# Mutating a minibinder against phosphoglycolate phosphatase

The target is phosphoglycolate phosphatase from Lysinibacillus sphaericus.

Target sequence: MPLELITLYKKISDENINEIKVFQDTLKVIEFLANENKIITIYTGKDWHRAKKILSYLEIDHYFDYILTSDKVEYPKPHPQGIFQIIKKFDVSPSKTLFIGDSAYDVYSSNAAKIDSVLVTWKKSMGQVQQLKPKYICSTPLELFKC

Starting binder sequence: MIEKIEVYDFDDRLQIVIVLRDDDGNRYYITVAIDKDENGKVYEVTITLVNANGRPLTEKERKKLLKIAKKIAKELAKEYPNAEFTIEDA

The predicted pose of the binder on its target:
């Protein structure tokens, strides 16, 4: 079964219905993966305190089997160390691992680790997207079901 | 100049990370993924060139890293003559 990495940087604004729908649809994907017994982890550039605060606020921390934060890695992205730490922790194959991220650093780190990546673009203009080499590009959370 | 070599052994793949530093103190990675089939035979070697600062490599930077990567590929091809070799930018 593939190991899947999900990075959540989203703030939810009560004033933005599109952001609420994006968050709700992202939860549908997370719940589907959990029901399929996939290993779901977070690898974030945020430190532990900030990451935990966000996940607790959104009431989604229980979906994740592991959270790797910037203060827990020796070499940050684009170095593949963080990805390899997660893969070894769960004793899974790199070939069965998917990294889902929203930044160039996510794609570079995934390519350096030779794992499949999904670049998600729903947060902002992605003028750099055509220069990046993710395996998949998703413009909405529900497109993640096609991966 | 090679600063460090890291090795990560997975069942179906050996991952090597080479940390390089140039004379100006810029850091780069060359990663080597050696993929094995179910019988333990190496069928593919992928070498990836990475700028540690998260920017694309310039042509000059790419040429320098590619020179090293080609040497690595040449030596590994002696050990794995039937494997498919690829060198690419991250």

All structures and binding effects here are computed rather than measured, and may be mistaken.

## 1. p.Gly54Ala

Binder Gly54, in a loop, grazes target Pro78, Tyr105 and Tyr108. If p.Gly54Ala is made, binding is predicted to be better than for the starting design. This mutant becomes the reference, the best design so far, on which the next mutant is built and against which it is judged.

Ala54 only brushes target Tyr105, and hydrogen bonds from binder Lys4 to target Tyr75 and from the binder's Asn53 backbone to Tyr105 disappear. The contacts do not explain the gain; alanine may stiffen the loop.

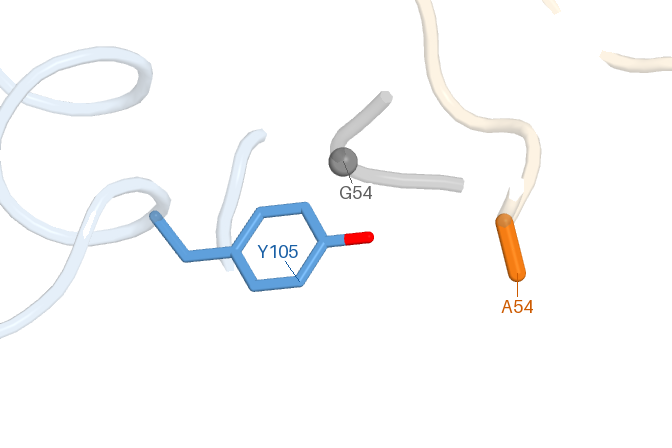
p.Gly54Ala near target Tyr105, with the old residue gray, the new one orange and the target blue. Dashes in these pictures mark polar contacts in a single prediction; the discussion ignores those that don't recur across predictions.

## 2. p.Asp12Glu + p.Arg13Met + p.Val17Ile

Binder loop residue Asp12 hydrogen-bonds to target Ser93. On strand 2, Arg13 lies against target Pro94 and Lys114 and hydrogen-bonds to the backbone of Ala113 and Lys114, while Val17 meets target His79. Under these mutations, predicted affinity moves sharply downward, and the reference stays.

No reliable complex emerges. Methionine cannot replace arginine's hydrogen bonds, a plausible cause, but the three changes are not separated here.

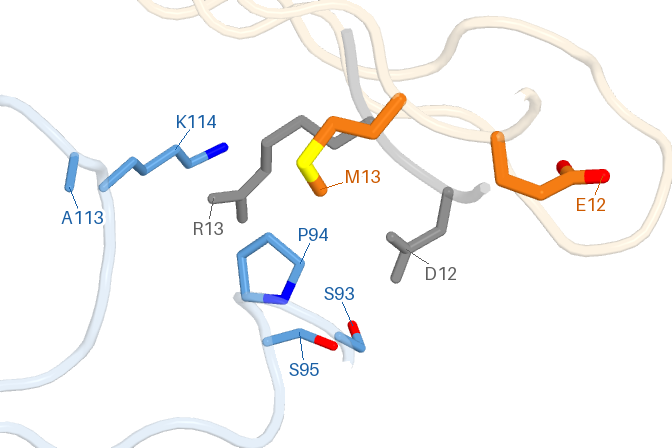
p.Arg13Met and p.Asp12Glu overlaid on the reference pose, near target Ser93, Pro94, Ala113 and Lys114.

## 3. p.Phe10Val + p.Asp12Val + p.Glu44Gln

Binder Phe10, on strand 1, nestles among target Phe84, Ile87, Lys88 and Pro94. Asp12 bonds to target Ser93, and Glu44, on strand 4, forms a salt bridge with target Lys114. Were the binder to take on all three mutations, the expected result would be a large loss of binding, so they are dropped.

The model cannot place this mutant with confidence. It gives up an aromatic ring, a hydrogen-bond acceptor and a charge pair together, and any of them could matter.

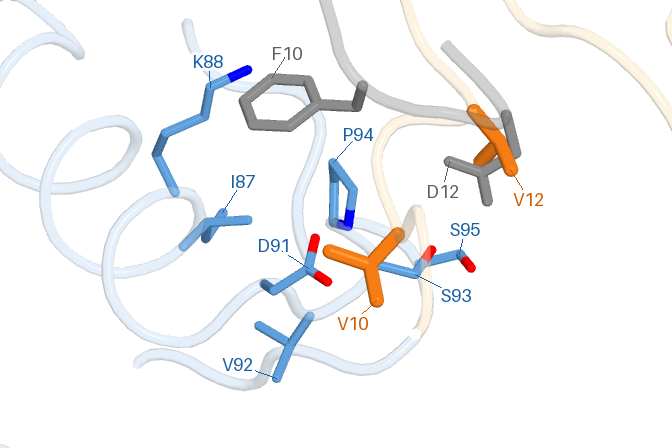
p.Phe10Val and p.Asp12Val overlaid on the reference pose, near target Ile87, Lys88, Ser93 and Pro94.

## 4. p.Asp9Val

Binder Asp9, on strand 1, hydrogen-bonds through its backbone to target Lys88. The prediction is that p.Asp9Val greatly weakens binding, and it is discarded.

The pose becomes uncertain. Valine has the same backbone groups, so that bond does not explain the loss. Perhaps the negative charge helps near the lysine, or aspartate suits the local backbone shape.

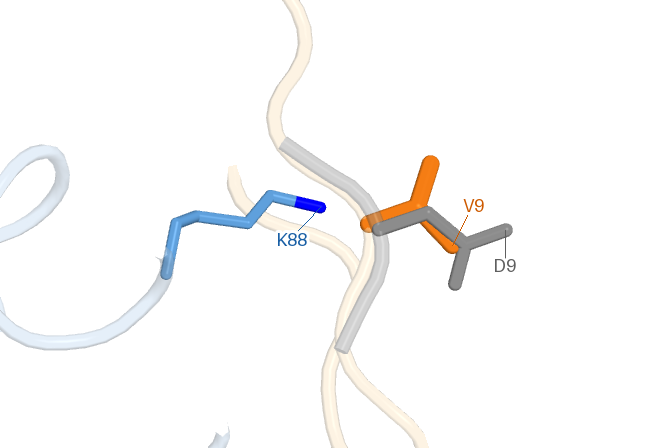
p.Asp9Val beside target Lys88.

## 5. p.Tyr8Arg + p.Val19Ser + p.Glu44Asn

Binder Tyr8, on strand 1, rests against target Phe84. Val19, on strand 2, skims target His79, and Glu44 pairs with target Lys114. For this combination, modelled binding worsens severely, and the reference is unchanged.

No dependable pose is found. Losing the aromatic pairing and the salt bridge could both contribute, as could serine's weaker preference for strands.

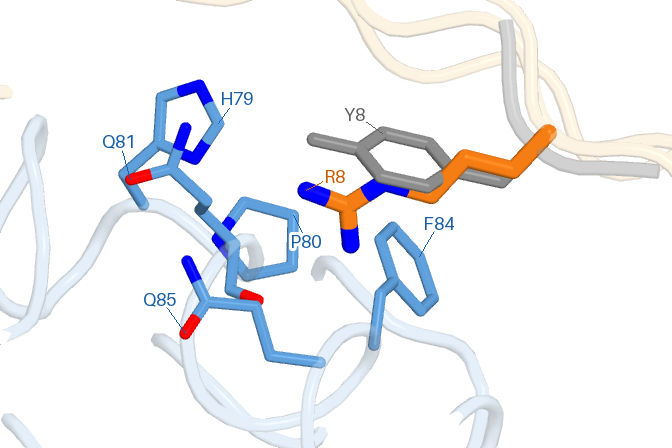
p.Tyr8Arg overlaid on the reference pose, near target His79, Gln81 and Phe84.

## 6. p.Phe10Asp

Only binder Phe10 changes, the ring lying among target Phe84, Ile87, Lys88 and Pro94. In the model, p.Phe10Asp drastically weakens binding and is not kept.

The binder has no convincing placement. This patch, including the lysine's hydrocarbon stem, is largely nonpolar. A short carboxylate probably covers it poorly and is costly to strip of water.

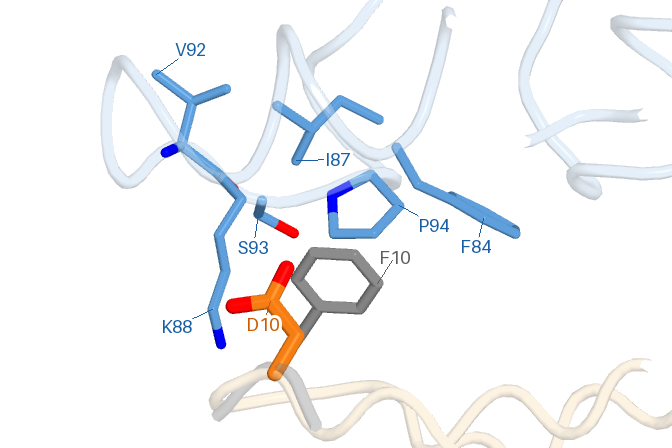
p.Phe10Asp overlaid on the reference pose, among target Phe84, Ile87, Lys88 and Pro94.

## 7. p.Tyr29Arg

Binder Tyr29, on strand 3, leans on target Pro78 and His79. If p.Tyr29Arg is made, binding is predicted to be far poorer, so tyrosine stays.

The complex cannot be modelled reliably. A broad aromatic face suits proline and histidine rings, and flexible, charged arginine is probably a poor substitute.

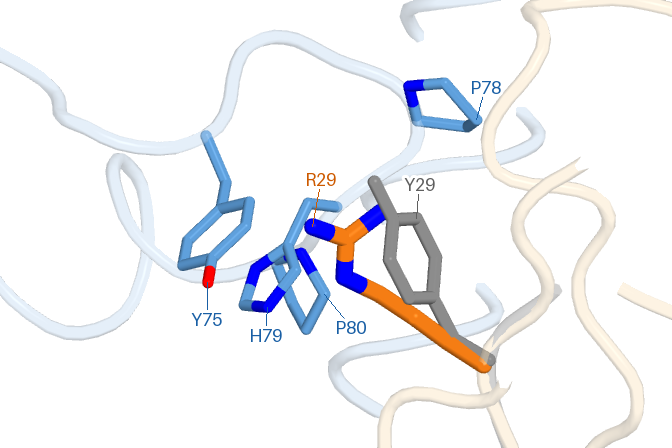
p.Tyr29Arg overlaid on the reference pose, beside target Pro78 and His79.

## 8. p.Ala90Gln

Ala90, the binder's last residue, lightly touches target Tyr108, Asn111 and Ala112. Under p.Ala90Gln, computed affinity moves downward, and the reference stands.

Gln90 lies against target Tyr108 and hydrogen-bonds to its backbone, while binder Ala54 settles onto target Tyr105 and Tyr108. However, binder Asp11 now approaches target Asp91. Their repulsion may offset the gains; added contacts alone do not guarantee a better prediction.

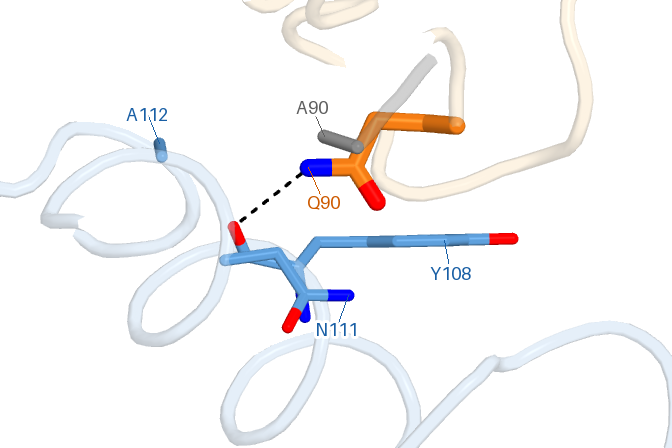
p.Ala90Gln near target Tyr108, Asn111 and Ala112.

## 9. p.Thr31Ser + p.Thr48Ile + p.Lys70Arg

Binder Thr31, on strand 3, sits against target Ala112 and hydrogen-bonds to its backbone. Thr48, on strand 4, just reaches target Asn111 and Ala112. Lys70, in the binder's helix, makes no lasting target contact. Were the binder to take on these mutations, the predicted result would be improved binding. This mutant becomes the reference.

Ser31 keeps the hydrogen bond with less bulk, Ile48 presses against target Asn111 and Ala112, and Arg70 has no steady partner either. Binder Glu6 gains a hydrogen bond to target Gln81, while binder Val17 and Val19 meet target Pro80 and Tyr75, respectively. Serine may make room for isoleucine's larger nonpolar surface, but no single mutation can be credited.

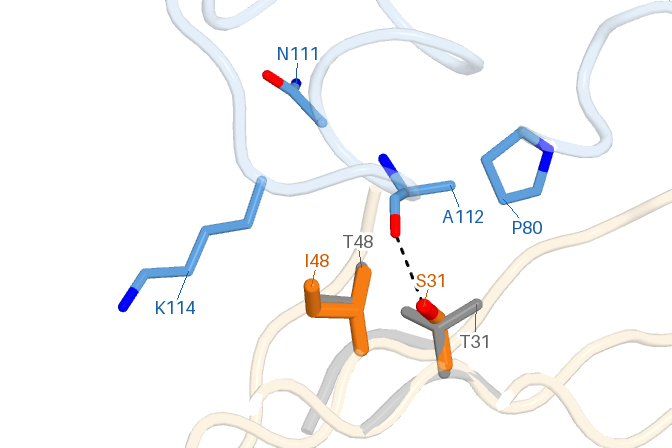
p.Thr48Ile and p.Thr31Ser near target Pro80, Asn111, Ala112 and Lys114.

## 10. p.Glu3Arg + p.Phe10Pro + p.Arg13Ile

Binder Glu3, on strand 1, grazes target Tyr75. Phe10 covers the patch around target Phe84, and Arg13 bonds to the backbone of target Ala113 and Lys114. The model suggests that this trio greatly weakens binding, and it is set aside.

No trustworthy pose results. Proline removes the aromatic ring and can distort a strand, while isoleucine has no side-chain hydrogen-bond donors. Their shares of the loss are unknown.

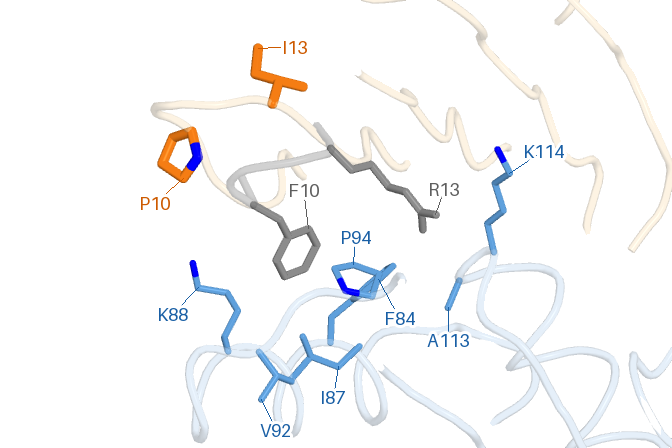
p.Phe10Pro and p.Arg13Ile overlaid on the reference pose, near target Phe84, Pro94, Ala113 and Lys114.

## 11. p.Asp12Glu

Binder Asp12 now hydrogen-bonds to both target Ser93 and Ser95. With p.Asp12Glu alone, predicted binding holds about level, and the reference keeps its aspartate.

Glu12 retains both bonds, adds one to the Ser95 backbone and touches target Pro94, which binder Arg13 leaves. Binder Gln15 gains a bond to the target's Ala112 backbone. Either carboxylate seems to serve, making this mutation an unlikely sole cause of mutant 2's loss.

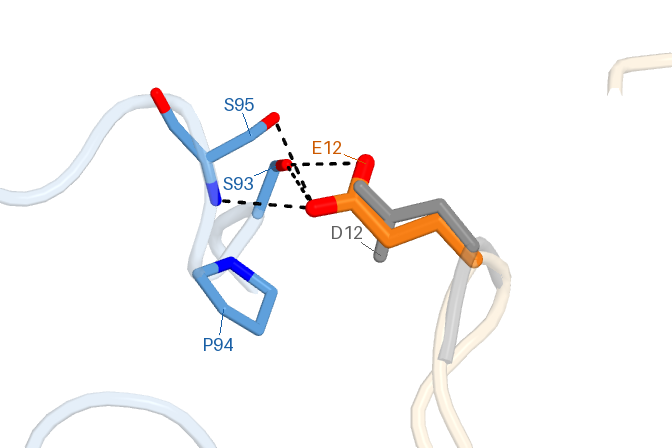
p.Asp12Glu beside target Ser93, Pro94 and Ser95.

## 12. p.Arg13Ile

Binder Arg13 touches target Pro94 and Lys114 and bonds to the backbone of Ala113 and Lys114, despite sharing the lysine's positive charge. On its own, p.Arg13Ile is computed to weaken binding greatly, and is rejected.

Ile13 keeps only the Pro94 contact. Binder Glu6 and Asp12 lose their bonds to target Gln81 and Ser95, respectively, and new contacts, including binder Gln15 to the target's Ala113 backbone, do not compensate. Arginine's hydrogen bonds appear to outweigh the repulsion, which could also account for mutants 2 and 10.

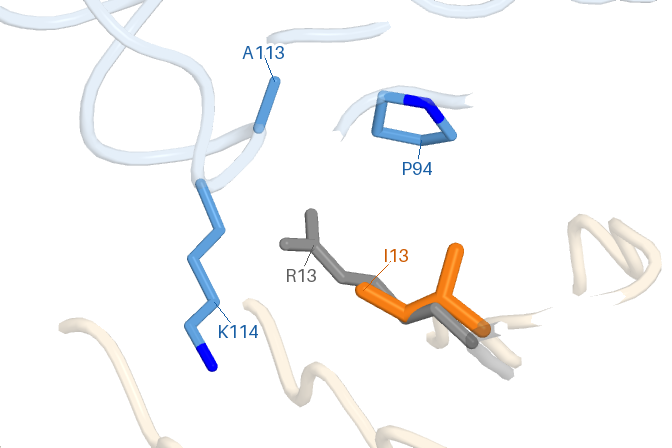
p.Arg13Ile near target Pro94, Ala113 and Lys114.

## 13. p.Glu44Gln

Binder Glu44 makes a salt bridge with target Lys114. If p.Glu44Gln is made alone, binding is expected to be poorer, so glutamate remains.

Gln44 hardly reaches the lysine, and binder Thr46 loses its hydrogen bond to it. Since glutamine is nearly the same shape, the charge probably matters, perhaps by holding the lysine in position. The loss is smaller than in mutant 3, suggesting that the other mutations there also hurt.

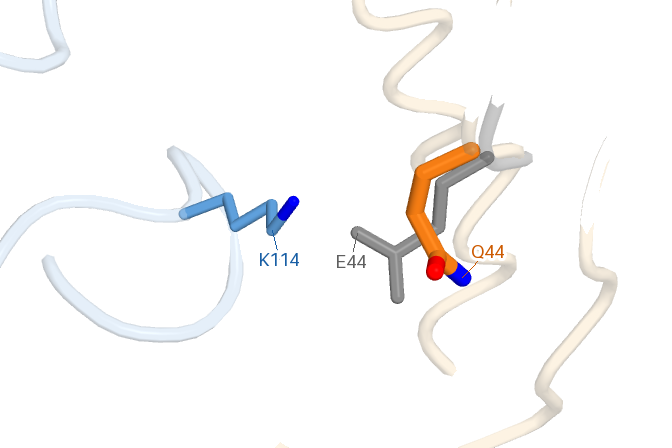
p.Glu44Gln beside target Lys114.

## 14. p.Ala52Gly

Binder Ala52, in a loop, brushes target Pro78. Under p.Ala52Gly, predicted affinity moves upward, and this mutant becomes the reference.

Gly52 touches Pro78 just as lightly, but binder Ala54 now rests on target Pro78 and Tyr105, and binder Ile48 reaches target Lys114. Glycine's small size and backbone freedom may let its neighbors sit closer.

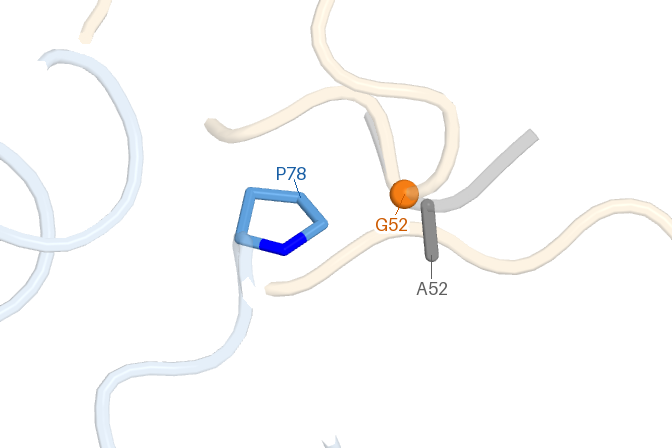
p.Ala52Gly beside target Pro78.

## 15. p.Ala33Glu

Binder Ala33, on strand 3, lies against target Lys114. Were the binder to take on p.Ala33Glu, the modelled result would be a large loss of binding, so alanine is retained.

The pose is no longer reliable. An acid beside a lysine looks attractive, but binder Asp35 and Glu44 already serve that lysine. Another glutamate probably crowds the site and repels them.

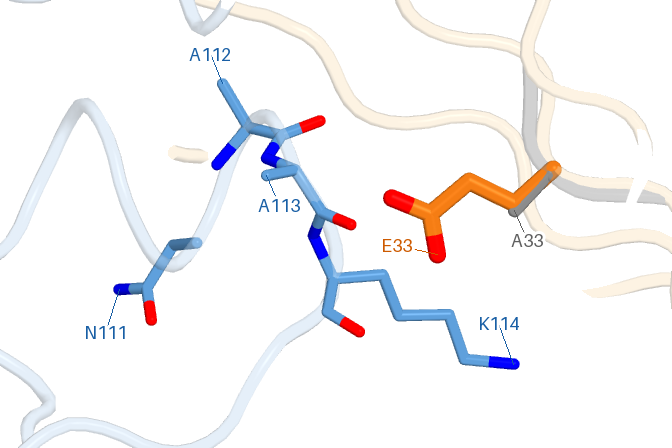
p.Ala33Glu overlaid on the reference pose, near target Ala112, Ala113 and Lys114.

## 16. p.Glu3Asp

In the current reference, binder Glu3 hydrogen-bonds to target Tyr75. The prediction is that p.Glu3Asp leaves binding essentially unchanged, and the reference stays.

The shorter Asp3 makes no persistent contact with the target. This bond at the interface's edge seems to be worth little, perhaps because water readily replaces it.

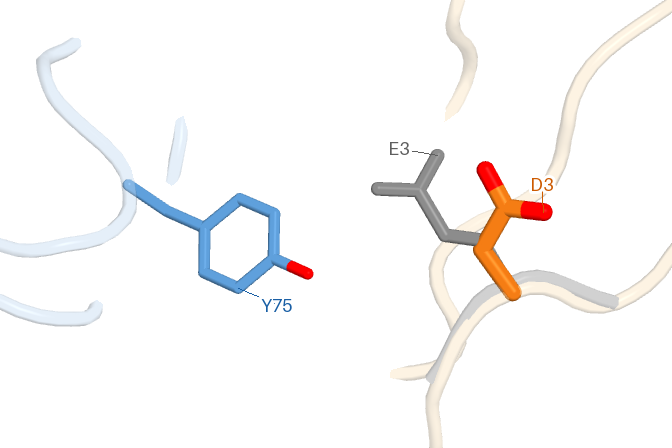
p.Glu3Asp near target Tyr75.

## 17. p.Gly52Tyr

Binder Gly52 makes glancing contact with target Pro78. With p.Gly52Tyr, computed binding worsens, and glycine is kept.

Despite its size, Tyr52 only skims target Pro78 and Tyr105. Glycine is now preferred over both alanine and tyrosine, suggesting that loop freedom matters more here than side-chain surface.

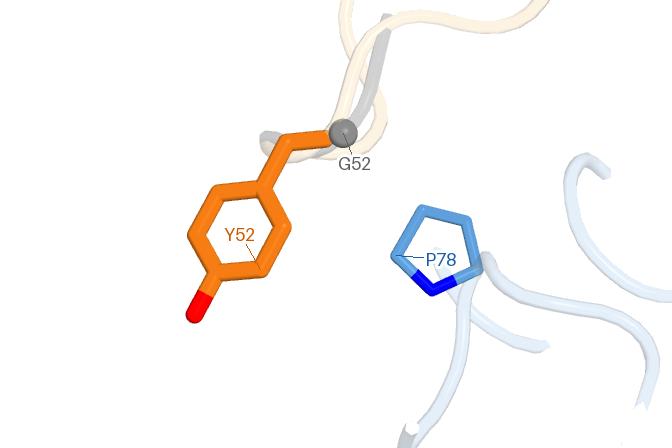
p.Gly52Tyr beside target Pro78.

## 18. p.Tyr29His

Binder Tyr29 spans target Pro78 and His79. In the prediction, p.Tyr29His strongly weakens binding and is not adopted.

His29 retains His79 but loses Pro78. Binder Glu6 loses its hydrogen bond to target His79, and binder Ala54 comes away from target Pro78 and Tyr105. Taken with the arginine result, this suggests a need for a large, mostly nonpolar ring.

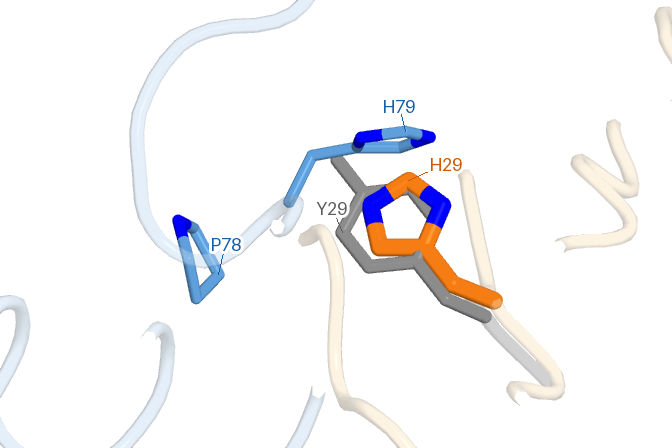
p.Tyr29His beside target Pro78 and His79.

## The final design and what the target favors

The best design is mutant 14, carrying p.Thr31Ser + p.Thr48Ile + p.Ala52Gly + p.Gly54Ala + p.Lys70Arg. It is predicted to bind far better than the starting design, with a confidently modelled interface.

Final binder sequence: MIEKIEVYDFDDRLQIVIVLRDDDGNRYYISVAIDKDENGKVYEVTIILVNGNARPLTEKERKKLLKIARKIAKELAKEYPNAEFTIEDA

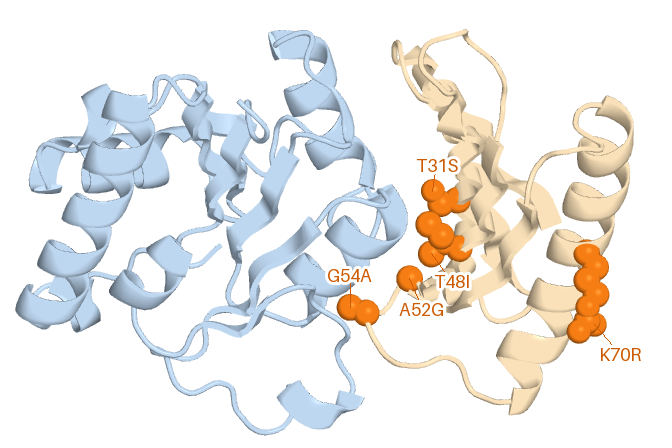
The final complex, with the target pale blue, the binder pale orange and side chains that differ from the start as orange spheres.

The predictions favor large aromatic side chains at two binder positions: Phe10 against target Phe84, Ile87, Lys88 and Pro94, and Tyr29 across target Pro78 and His79. Binder Tyr8 also covers Phe84, though it is never tested alone.

Around target Lys114, they favor binder Arg13 bonding to the target backbone, a negative charge at binder position 44 and a small residue at 33. Either aspartate or glutamate at binder position 12 suits target Ser93 and Ser95. Binder Asp9 is worth keeping for reasons that remain unclear, whereas Glu3 can be shortened.

Binder Ser31 and Ile48, beside target Ala112, are favored only as part of a set with Arg70. The binder loop near target Pro78 and Tyr105 fares best with Gly52 and Ala54.

The predictions argue against charged or smaller polar replacements for binder Phe10 and Tyr29, against nonpolar replacements for Arg13, and against extra bulk at binder positions 33, 52 and 90, even where it seems to offer a new contact.